# Substitutions in an antibody Fv modelled against a DUF5634 family protein

The binder covered a largely acidic surface of the target, a DUF5634 family protein from Bacillaceae. The site comprised several strands and their adjoining loops, where aspartates and glutamates lay alongside nonpolar side chains. All structures and outcomes below were computed rather than measured, and real binding may differ from these predictions.

Target sequence: MDKQVEINPYYQYKRSTIKENDMDYLSREAILNEMNESLRPIMEKYNVNDIGIFEEQGEGNHYYIGYTIRKDDEVFMTHTPYVINDEGLLRPEKQEWVIETAEGDLRGFSSLEEVFEEMDKGLEH

Starting Fv: VH: QVQLQQPGAELVKPGASVKLSCKASGYDFTRYQIHWVKQRPGRGLEWIGRIAVRSDYIAYNEKFKSKATLQVDKPSSTAYMQLSSLTSEDSAVYYCARTPLSFSSGDLYWGQGTTLTVSS VL: QAVVTQESALTTSPGETVTLTCRSSTGASLRFYSVNWVQEKPDHLFTGLIGGTSKRVPGVPARFSGSLIGDKAALTITGGQTEDEAIYFCALWNVRGQVFGGGTKLTVL

A model of the two together, with the target as the first chain:
């Protein structure tokens, strides 16, 4: 039920507006502020030891924003892929969370709840 | 007892390629990953990349992405690193090292290294 | 590029406690890395000491311990021995890769 703990900032914003183009571009600051506000709720809901936000400029106009999470002595990275324009504004390239693992990226998670469900499977073995 | 066996030395000409080997024994090769590390005198240690043996998934240090190619041969429990277009800057000692897939654990076992000399 | 900084050299005496440090110049917190400590002795002999920031590798003497102190990782040698004279590297490791420090030469006099 707690949608704000699991939200992608762009997903929340998009529900309040309708535009002609595929998706609106958002400022980097707006995305990071929303993600910062979610840190404590995520820690509490999923019993996380540490959580931080990371950013990475990819090749071309690809940009990645996500969380680095420490839970039960494991550290996980999960991100949403963005595209960045010449003004430094961002839109999601895909509405997903991607889990970065030692054996490759797992894609297509629609919420942090799905991410944590997947991570919990690995922790039991 | 876990062992990673590497040849002691390789001598190659500039412009050539070389394939360095790392033979694992004493454990289930497929449950771990193999890292490759470069050491030059006065330059410290540089991480080249790693390969998760079961999945063949590879992560490279961007600096080495066009220089190094990692692979494994599961039946022989051997990891390989090919270095291409060799120059004198590639002369170094190259180590393989094994870690678990969990990155909250450290490097536990190192090979003894292969000294590569690129000489014209 | 990320830079991992270590003291270039430290000197201690047998029986003394010495602490080696490791710091990242990136914006990333060390809480989000596994910090590894490895010892190099002559003829390129590398031995893992600490993994997972604080977990002693089996067989490593109890005088070696690892910790986080603020924005630094620390390797503490409690009651150093003459055989502890070596070069010590830290490495920051996560799913994306690994970055080594420049190494600390420890001299035991």
């Amino acid at each position: 039920m707690d949608k704000q703990v699991e939200i992608n900032p762009y997903y929340q914003y998009k529900r309040s507006t309708i535009k002609e183009n595929d998706m609106d571009y958002l400022s980097r600051e707006a995305i990071l502020n929303e993600m910062n506000e979610s840190l404590r709720p995520i820690m509490e809901k999923y019993n996380v030891n540490d959580i931080g936000i990371f950013e990475e400029q990819g090749e071309g106009n690809h940009y990645y924003i996500g969380y680095t999470i420490r839970k039960d002595d494991e550290v996980f990275m999960t991100h949403t892929p963005y595209v960045i324009n010449d003004e430094g504004l961002l839109r999601p390239e895909k509405q997903e969370w991607v889990i970065e693992t030692a054996e490759g990226d797992l894609r297509g998670f629609s919420s942090l709840e799905e991410v944590f469900e997947e991570m919990d499977k690995g922790l039991e073995h | 007892q876990v062992q990673l066996q590497q040849p002691g030395a390789e001598l190659v000409k500039p412009g050539a390629s070389v394939k360095l080997s790392c033979k694992a024994s004493g454990y289930d090769f497929t449950r771990y990953q193999i890292h490759w590390v470069k050491q030059r005198p006065g330059r410290g240690l540089e991480w080249i990349g790693r390969i998760a043996v079961r999945s063949d998934y590879i992560a490279y240090n961007e600096k080495f992405k066009s220089k190094a190619t990692l692979q494994v041969d599961k039946p022989s429990s051997t990891a390989y690193m090919q270095l291409s277009s060799l120059t004198s800057e590639d002369s170094a000692v190259y180590y393989c090292a094994r870690t678990p897939l969990s990155f909250s654990s450290g490097d536990l076992y190192w090979g003894q290294g292969t000294t590569l000399t690129v000489s014209s | 590029q990320a830079v991992v900084t270590q003291e270039s050299a430290l000197t201690t005496s047998p029986g003394e406690t010495v602490t080696l440090t490791c710091r990242s110049s990136t914006g990333a917190s060390l809480r989000f890395y596994s910090v590894n400590w490895v010892q190099e002795k002559p003829d390129h002999l590398f031995t893992g000491l600490i993994g997972g920031t604080s977990k002693r590798v089996p067989g490593v003497p109890a005088r070696f311990s690892g910790s986080l102190i603020g924005d630094k990782a620390a390797l503490t040698i409690t009651g150093g021995q003459t055989e502890d004279e070596a070069i010590y590297f830290c490495a920051l490791w996560n799913v994306r890769g690994q970055v080594f420090g420049g190494g600390t030469k420890l001299t035991v006099l």

Binder residues are labelled heavy or light and numbered sequentially along each chain, not by an antibody numbering scheme.

In the starting model, CDR-H2 lay against the target loop from A102 to G104, with heavy R54 forming a salt bridge to target E103. CDR-H3 reached both that loop and the target segment from D73 to V75. CDR-L1 covered the strands around target D50 and T68, while CDR-L3 met target E56, M77, E100 and T101. Each mutant was made from, and compared with, the baseline, meaning the best design up to that point.

## Heavy F103V / light N94F

Combining heavy F103V in CDR-H3 with light N94F in CDR-L3 was predicted to be strongly deleterious. In the baseline, heavy F103 rested against target V75, and light N94 only grazed target M77. The mutant could not be placed reliably on the target, so its contacts were unknown. The shorter valine may have lost packing, or the new phenylalanine may have crowded the interface, but the effects could not be separated. The starting design remained the baseline.

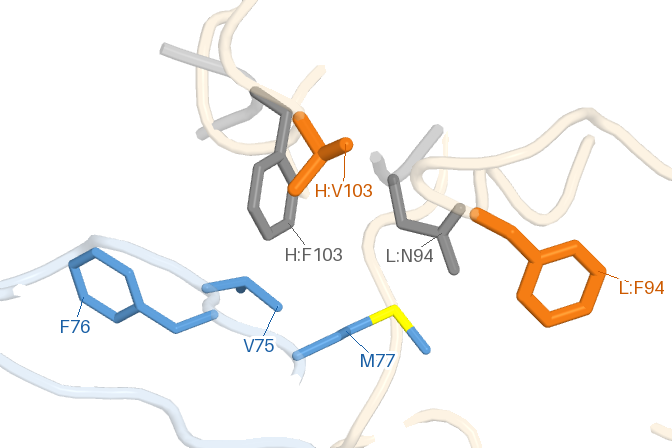
Heavy F103V and light N94F near target V75, F76 and M77, with old side chains in gray, new ones in orange and target residues in blue. Throughout, dashed lines are the polar contacts of just the one model drawn; the text follows the consensus of the predictions, so the two can differ.

## Light R96N

Predicted affinity decreased sharply with light R96N alone. This CDR-L3 arginine had formed salt bridges with target E56 and E100 while lying against target M77, and without it no dependable binding arrangement emerged. Arginine suits such a site because its long chain can pack on methionine while delivering a positive charge to the carboxylates. Asparagine, short and neutral, probably could do neither. The substitution was discarded.

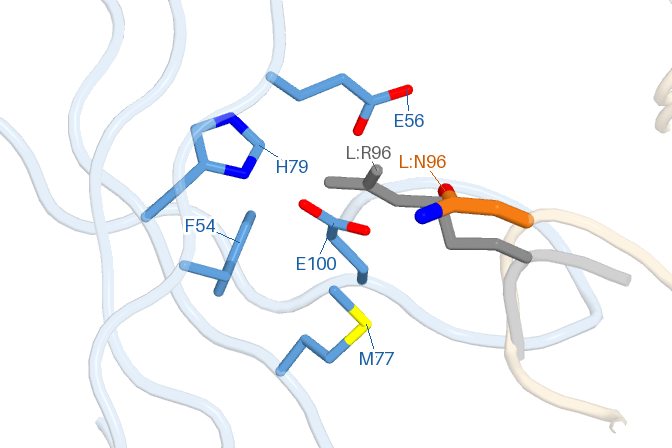
Light R96N with target F54, E56, M77, H79 and E100.

## Heavy R50K

Heavy R50K, in CDR-H2, was predicted to be beneficial. The arginine had hydrogen-bonded to the backbone of target A102 and packed against that residue. Lysine kept the hydrogen bond and the positive charge but gave up the packing. Its smaller head group may have fitted more easily beside the target loop, although the contacts alone did not explain the gain. This mutant became the baseline.

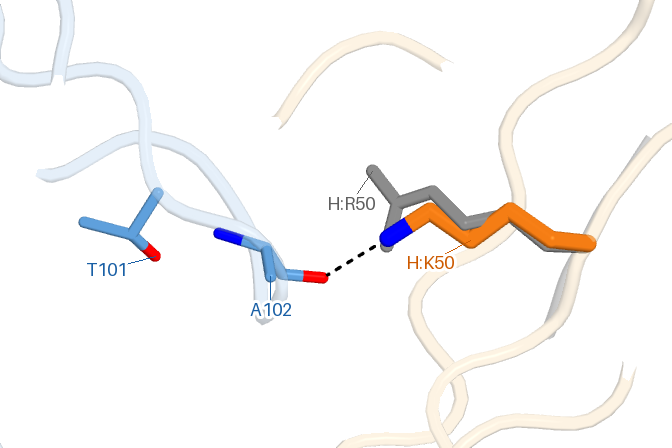
Heavy R50K beside target T101 and A102.

## Heavy L101Q / light R96Y

With heavy L101Q and light R96Y together, predicted binding was greatly reduced. Heavy L101 in CDR-H3 had leaned on target E103, and light R96 had paired with target E56 and E100. The mutant's placement was too uncertain to assign new contacts. Tyrosine offers bulk but no positive charge, so loss of the salt bridges was a plausible cause, consistent with light R96N. The glutamine may also have contributed, and neither substitution was kept.

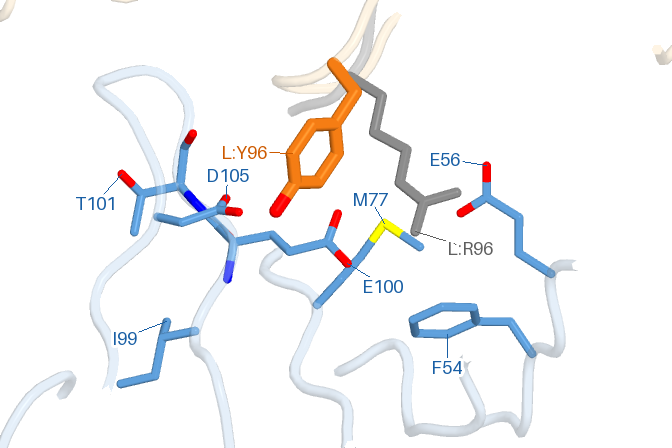
Light R96Y, overlaid on the earlier design's pose, with target residues including F54, E56, M77 and E100.

## Light F32S/R96L

The light F32S/R96L pair was predicted to diminish binding severely. Light F32 in CDR-L1 had covered target D50, I51, G52 and T68, a patch that serine would be too small to fill. Leucine at light position 96 might preserve nonpolar contact with target M77 but could not pair with the glutamates. These explanations remained inferences, because the mutant yielded no trustworthy model of the complex. The baseline stayed as it was.

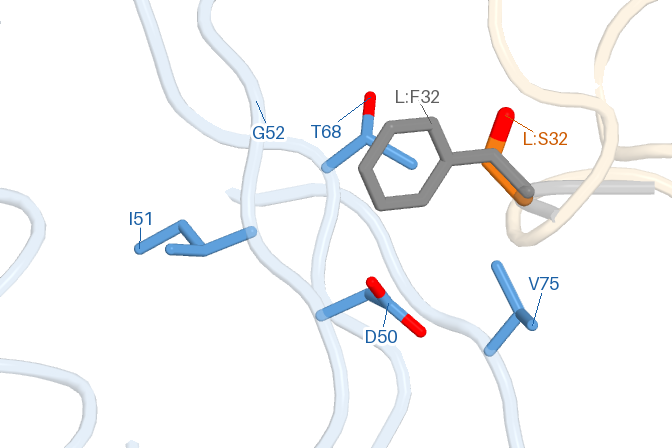
Light F32S, overlaid on the earlier design's pose, with target D50, I51, G52, T68 and V75.

## Heavy S55R / light R96N

Predicted affinity decreased when heavy S55R accompanied light R96N. In the baseline, heavy S55 in CDR-H2 sat against target E103 and hydrogen-bonded to its backbone. Neither new side chain made a persistent target contact. The Fv also shifted, and light V95 lost its packing against target M77. An arginine added elsewhere near this acidic surface thus did not appear to replace the one at light position 96. Both substitutions were dropped.

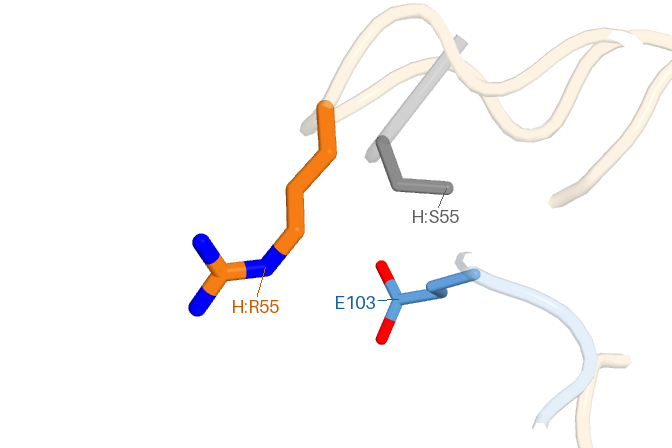
Heavy S55R with target E103.

## Heavy S55T / light F32L

Heavy S55T with light F32L was predicted to boost binding. Threonine, which adds a methyl group while retaining a hydroxyl, preserved the packing on target E103 and the hydrogen bond to its backbone. Light L32 still contacted target D50, I51 and T68 but no longer reached target G52. The patch apparently did not need an aromatic ring, although the gain could not be assigned to either substitution alone. Both were carried forward.

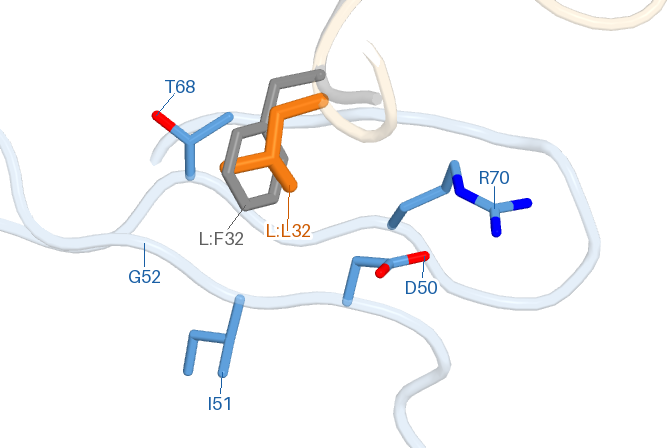
Light F32L with target D50, I51, G52, T68 and R70.

## Heavy F103S / light W93H

Predicted binding was improved in the mutant carrying heavy F103S and light W93H. Heavy F103 had packed against target V75 and used its own backbone to hydrogen-bond to target E74. Serine kept that bond and exchanged the packing for further hydrogen bonding, to target E74 and to the backbone of target V75. Light position 93, in CDR-L3, had no stable target contact before or after. Elsewhere, light K55 in CDR-L2 gained a salt bridge with target D73.

A small polar residue may suit this strand because it can engage exposed backbone groups, but an indirect effect of the histidine could not be excluded. Both substitutions entered the baseline.

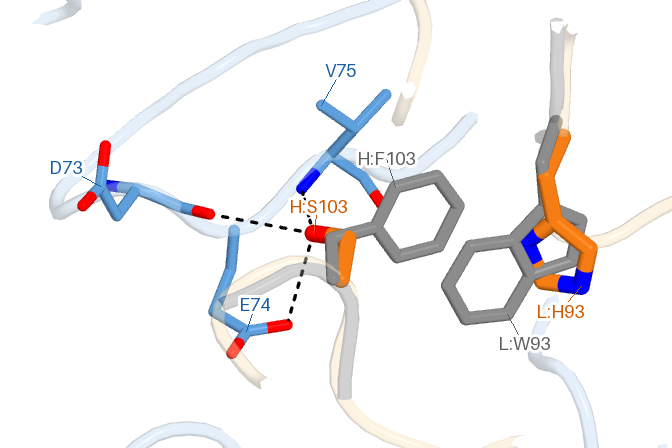
Heavy F103S and light W93H with target D73, E74 and V75.

## Heavy L101R/S102A

The CDR-H3 mutant heavy L101R/S102A was predicted to be deleterious. Heavy R101 lay against target E103, as leucine had, without forming a salt bridge. Heavy S102 had hydrogen-bonded to target E74, whereas alanine only brushed it. The salt bridge between light K55 and target D73 also disappeared. The mutant seemed to give up polar contacts while gaining nothing from its added charge, and it was not retained.

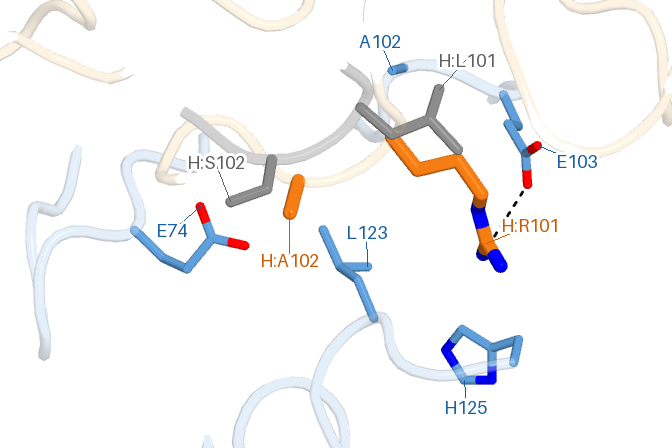
Heavy L101R/S102A with target E74, A102, E103, L123 and H125.

## Light Y33F

Light Y33F, in CDR-L1, left predicted binding essentially unchanged. Tyrosine had made only marginal contact with target V75. Phenylalanine hydrogen-bonded to target R70 through its own backbone, an interaction that requires no particular side chain. The tyrosine hydroxyl therefore appeared to matter little, and the baseline kept light Y33.

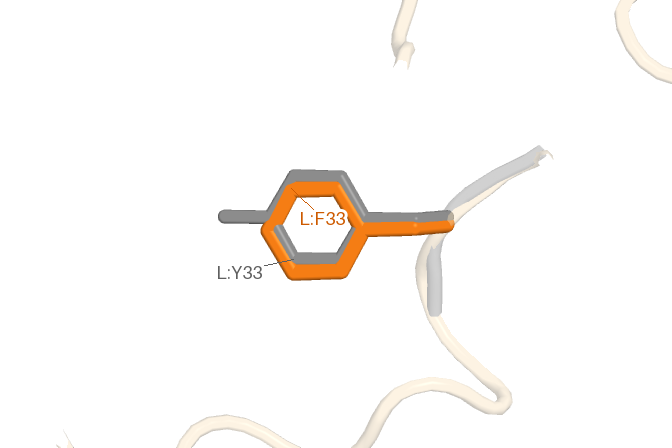
Light Y33F, with no target residue near enough to be drawn.

## Heavy L101F / light L32F

Introducing heavy L101F with the reversion light L32F reduced predicted binding. Heavy F101 contacted target A102 as well as E103, and light F32 added target G52 and V75 to the patch that leucine had covered. Broader contact thus did not bring a better prediction. The rings may have fitted less comfortably than the leucines, but the contacts did not reveal why, or which was responsible. Both leucines were retained.

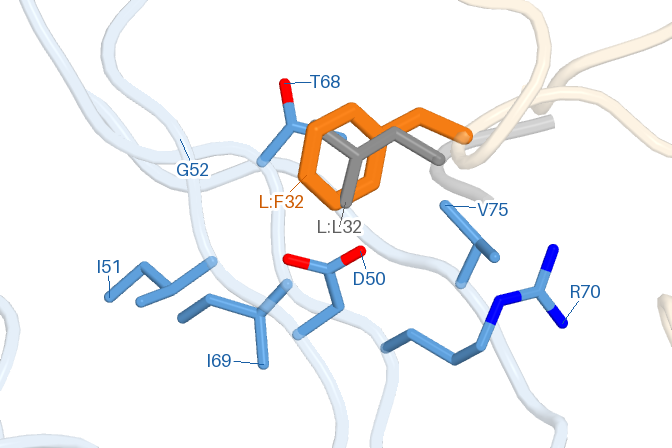
Light L32F with target residues including D50, I51, G52, T68 and V75.

## Light L30I/G97I

Predicted affinity increased with light L30I/G97I, in CDR-L1 and CDR-L3 respectively. Neither original residue had held a steady contact with the target. Afterwards, light I30 just reached target R70, and light I97 still made no lasting contact. Other positions changed more: heavy L101 gained packing on target A102, and light N94 on target M77. Meanwhile, heavy K50 lost its hydrogen bond to the backbone of target A102, and heavy Y57 lost its packing on that residue.

Isoleucine restricts backbone motion, especially in place of glycine, so the benefit may have arisen indirectly through loop shape. The pair was carried forward together.

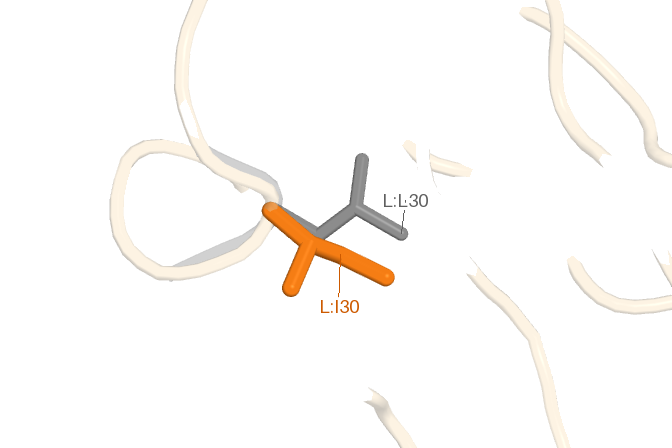
Light L30I, with no target residue close enough to be shown.

## Heavy T55R / light L32F

Heavy T55R combined with light L32F was predicted to diminish binding. Arginine lost the threonine's hydrogen bond to the backbone of target E103 and scarcely touched that residue. Light F32 again extended to target G52. Heavy K50 and Y57 recovered their contacts with target A102, but light V95 came away from target M77. Each substitution had appeared in another unfavorable pair, heavy R55 with light N96 and light F32 with heavy F101, so either could have been responsible. Neither was adopted.

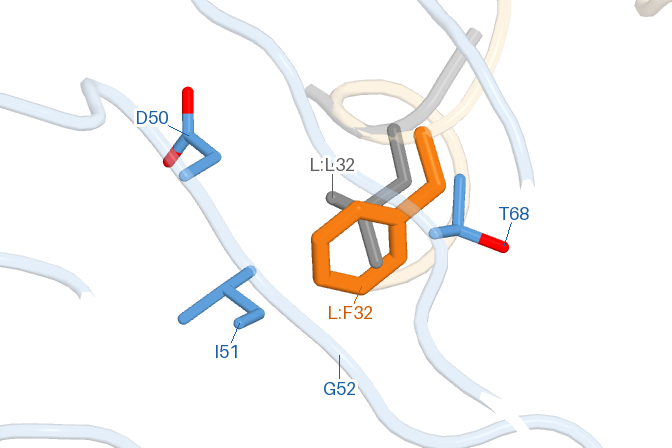
Light L32F with target D50, I51, G52 and T68.

## Heavy K50R/S104A

Heavy K50R/S104A was predicted to be neutral. Heavy K50 no longer had a stable target contact in this baseline, and arginine restored both packing on target A102 and the hydrogen bond to its backbone. Heavy L101, however, lost contact with that residue. In CDR-H3, heavy A104 packed against target D73 and E74 but lacked the serine's hydrogen bonding to the latter. Gains and losses may have balanced, and the baseline was not replaced.

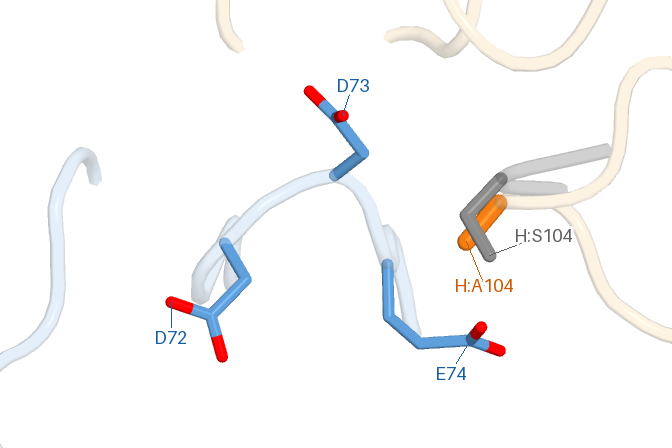
Heavy S104A with target D72, D73 and E74.

## Heavy S104A

Predicted binding was about unchanged by heavy S104A alone. Alanine lost the side-chain hydrogen bond to target E74, but kept the one made by its own backbone and rested against target D73 and E74. The hydroxyl therefore seemed dispensable. Comparison with the preceding mutant also suggested that the early advantage of lysine at heavy position 50 depended on the surrounding sequence. Heavy S104 was retained.

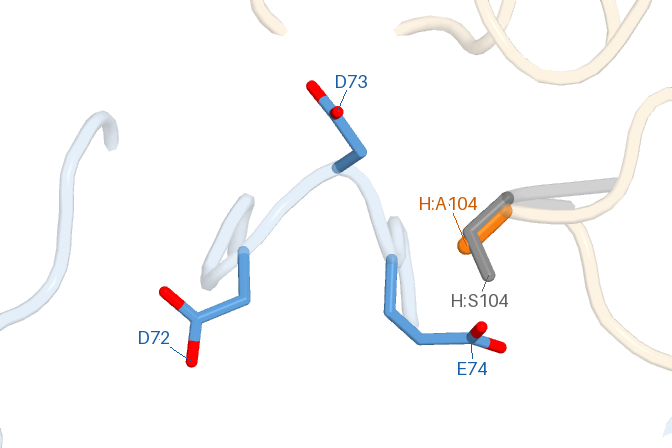
Heavy S104A beside the target segment D72, D73 and E74.

## The best design

The best design was the baseline established by light L30I/G97I. It carried heavy R50K/S55T/F103S and light L30I/F32L/W93H/G97I. Its predicted binding was greatly improved over the starting Fv, and its interface was modelled with confidence.

Final Fv: VH: QVQLQQPGAELVKPGASVKLSCKASGYDFTRYQIHWVKQRPGRGLEWIGKIAVRTDYIAYNEKFKSKATLQVDKPSSTAYMQLSSLTSEDSAVYYCARTPLSSSSGDLYWGQGTTLTVSS VL: QAVVTQESALTTSPGETVTLTCRSSTGASIRLYSVNWVQEKPDHLFTGLIGGTSKRVPGVPARFSGSLIGDKAALTITGGQTEDEAIYFCALHNVRIQVFGGGTKLTVL

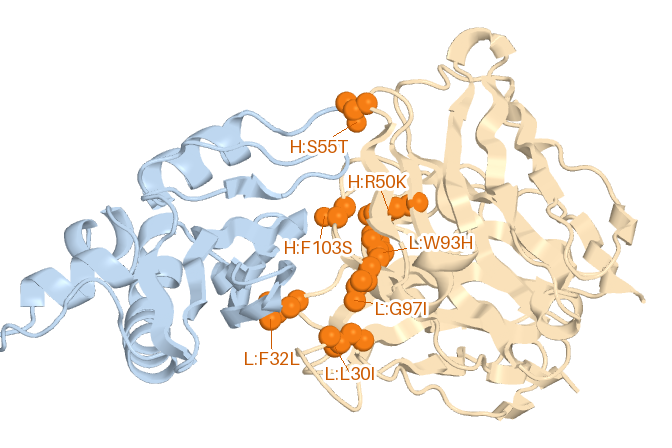
The whole final complex, with the target in pale blue, the binder in pale orange and side chains that differ from the start as orange spheres.

## What the predictions favored

The predictions favored positive charges placed where they could pair with the target's carboxylates. The clearest case was light R96, which bridged target E56 and E100 and, in the best design, packed against target F54 and M77. Every mutant lacking it fared worse. Light R31, light K55 and heavy R54 paired with target D50, D73 and E103 respectively, although none was tested by substitution.

Small hydroxyl-bearing residues were favored where the binder hydrogen-bonded closely to the target: heavy T55 at target E103, and heavy S102 and S103 along target E74 and V75. Medium-sized aliphatic residues suited the packing sites, with light L32 over target D50, I51 and T68, and heavy L101 against target A102 and E103. These preferences all came from paired substitutions, as did the apparently indirect benefit of light I30 and I97. Light position 33 tolerated phenylalanine, heavy position 104 tolerated alanine, and heavy position 50 ultimately accepted either lysine or arginine.

Above all, the predictions argued against replacing light R96. More tentatively, they disfavored arginine at heavy position 55, larger side chains at heavy position 101 and light position 32, and loss of the heavy S102 hydroxyl. On this acidic surface, extra positive charge or broader contact was not in itself enough to improve predicted binding.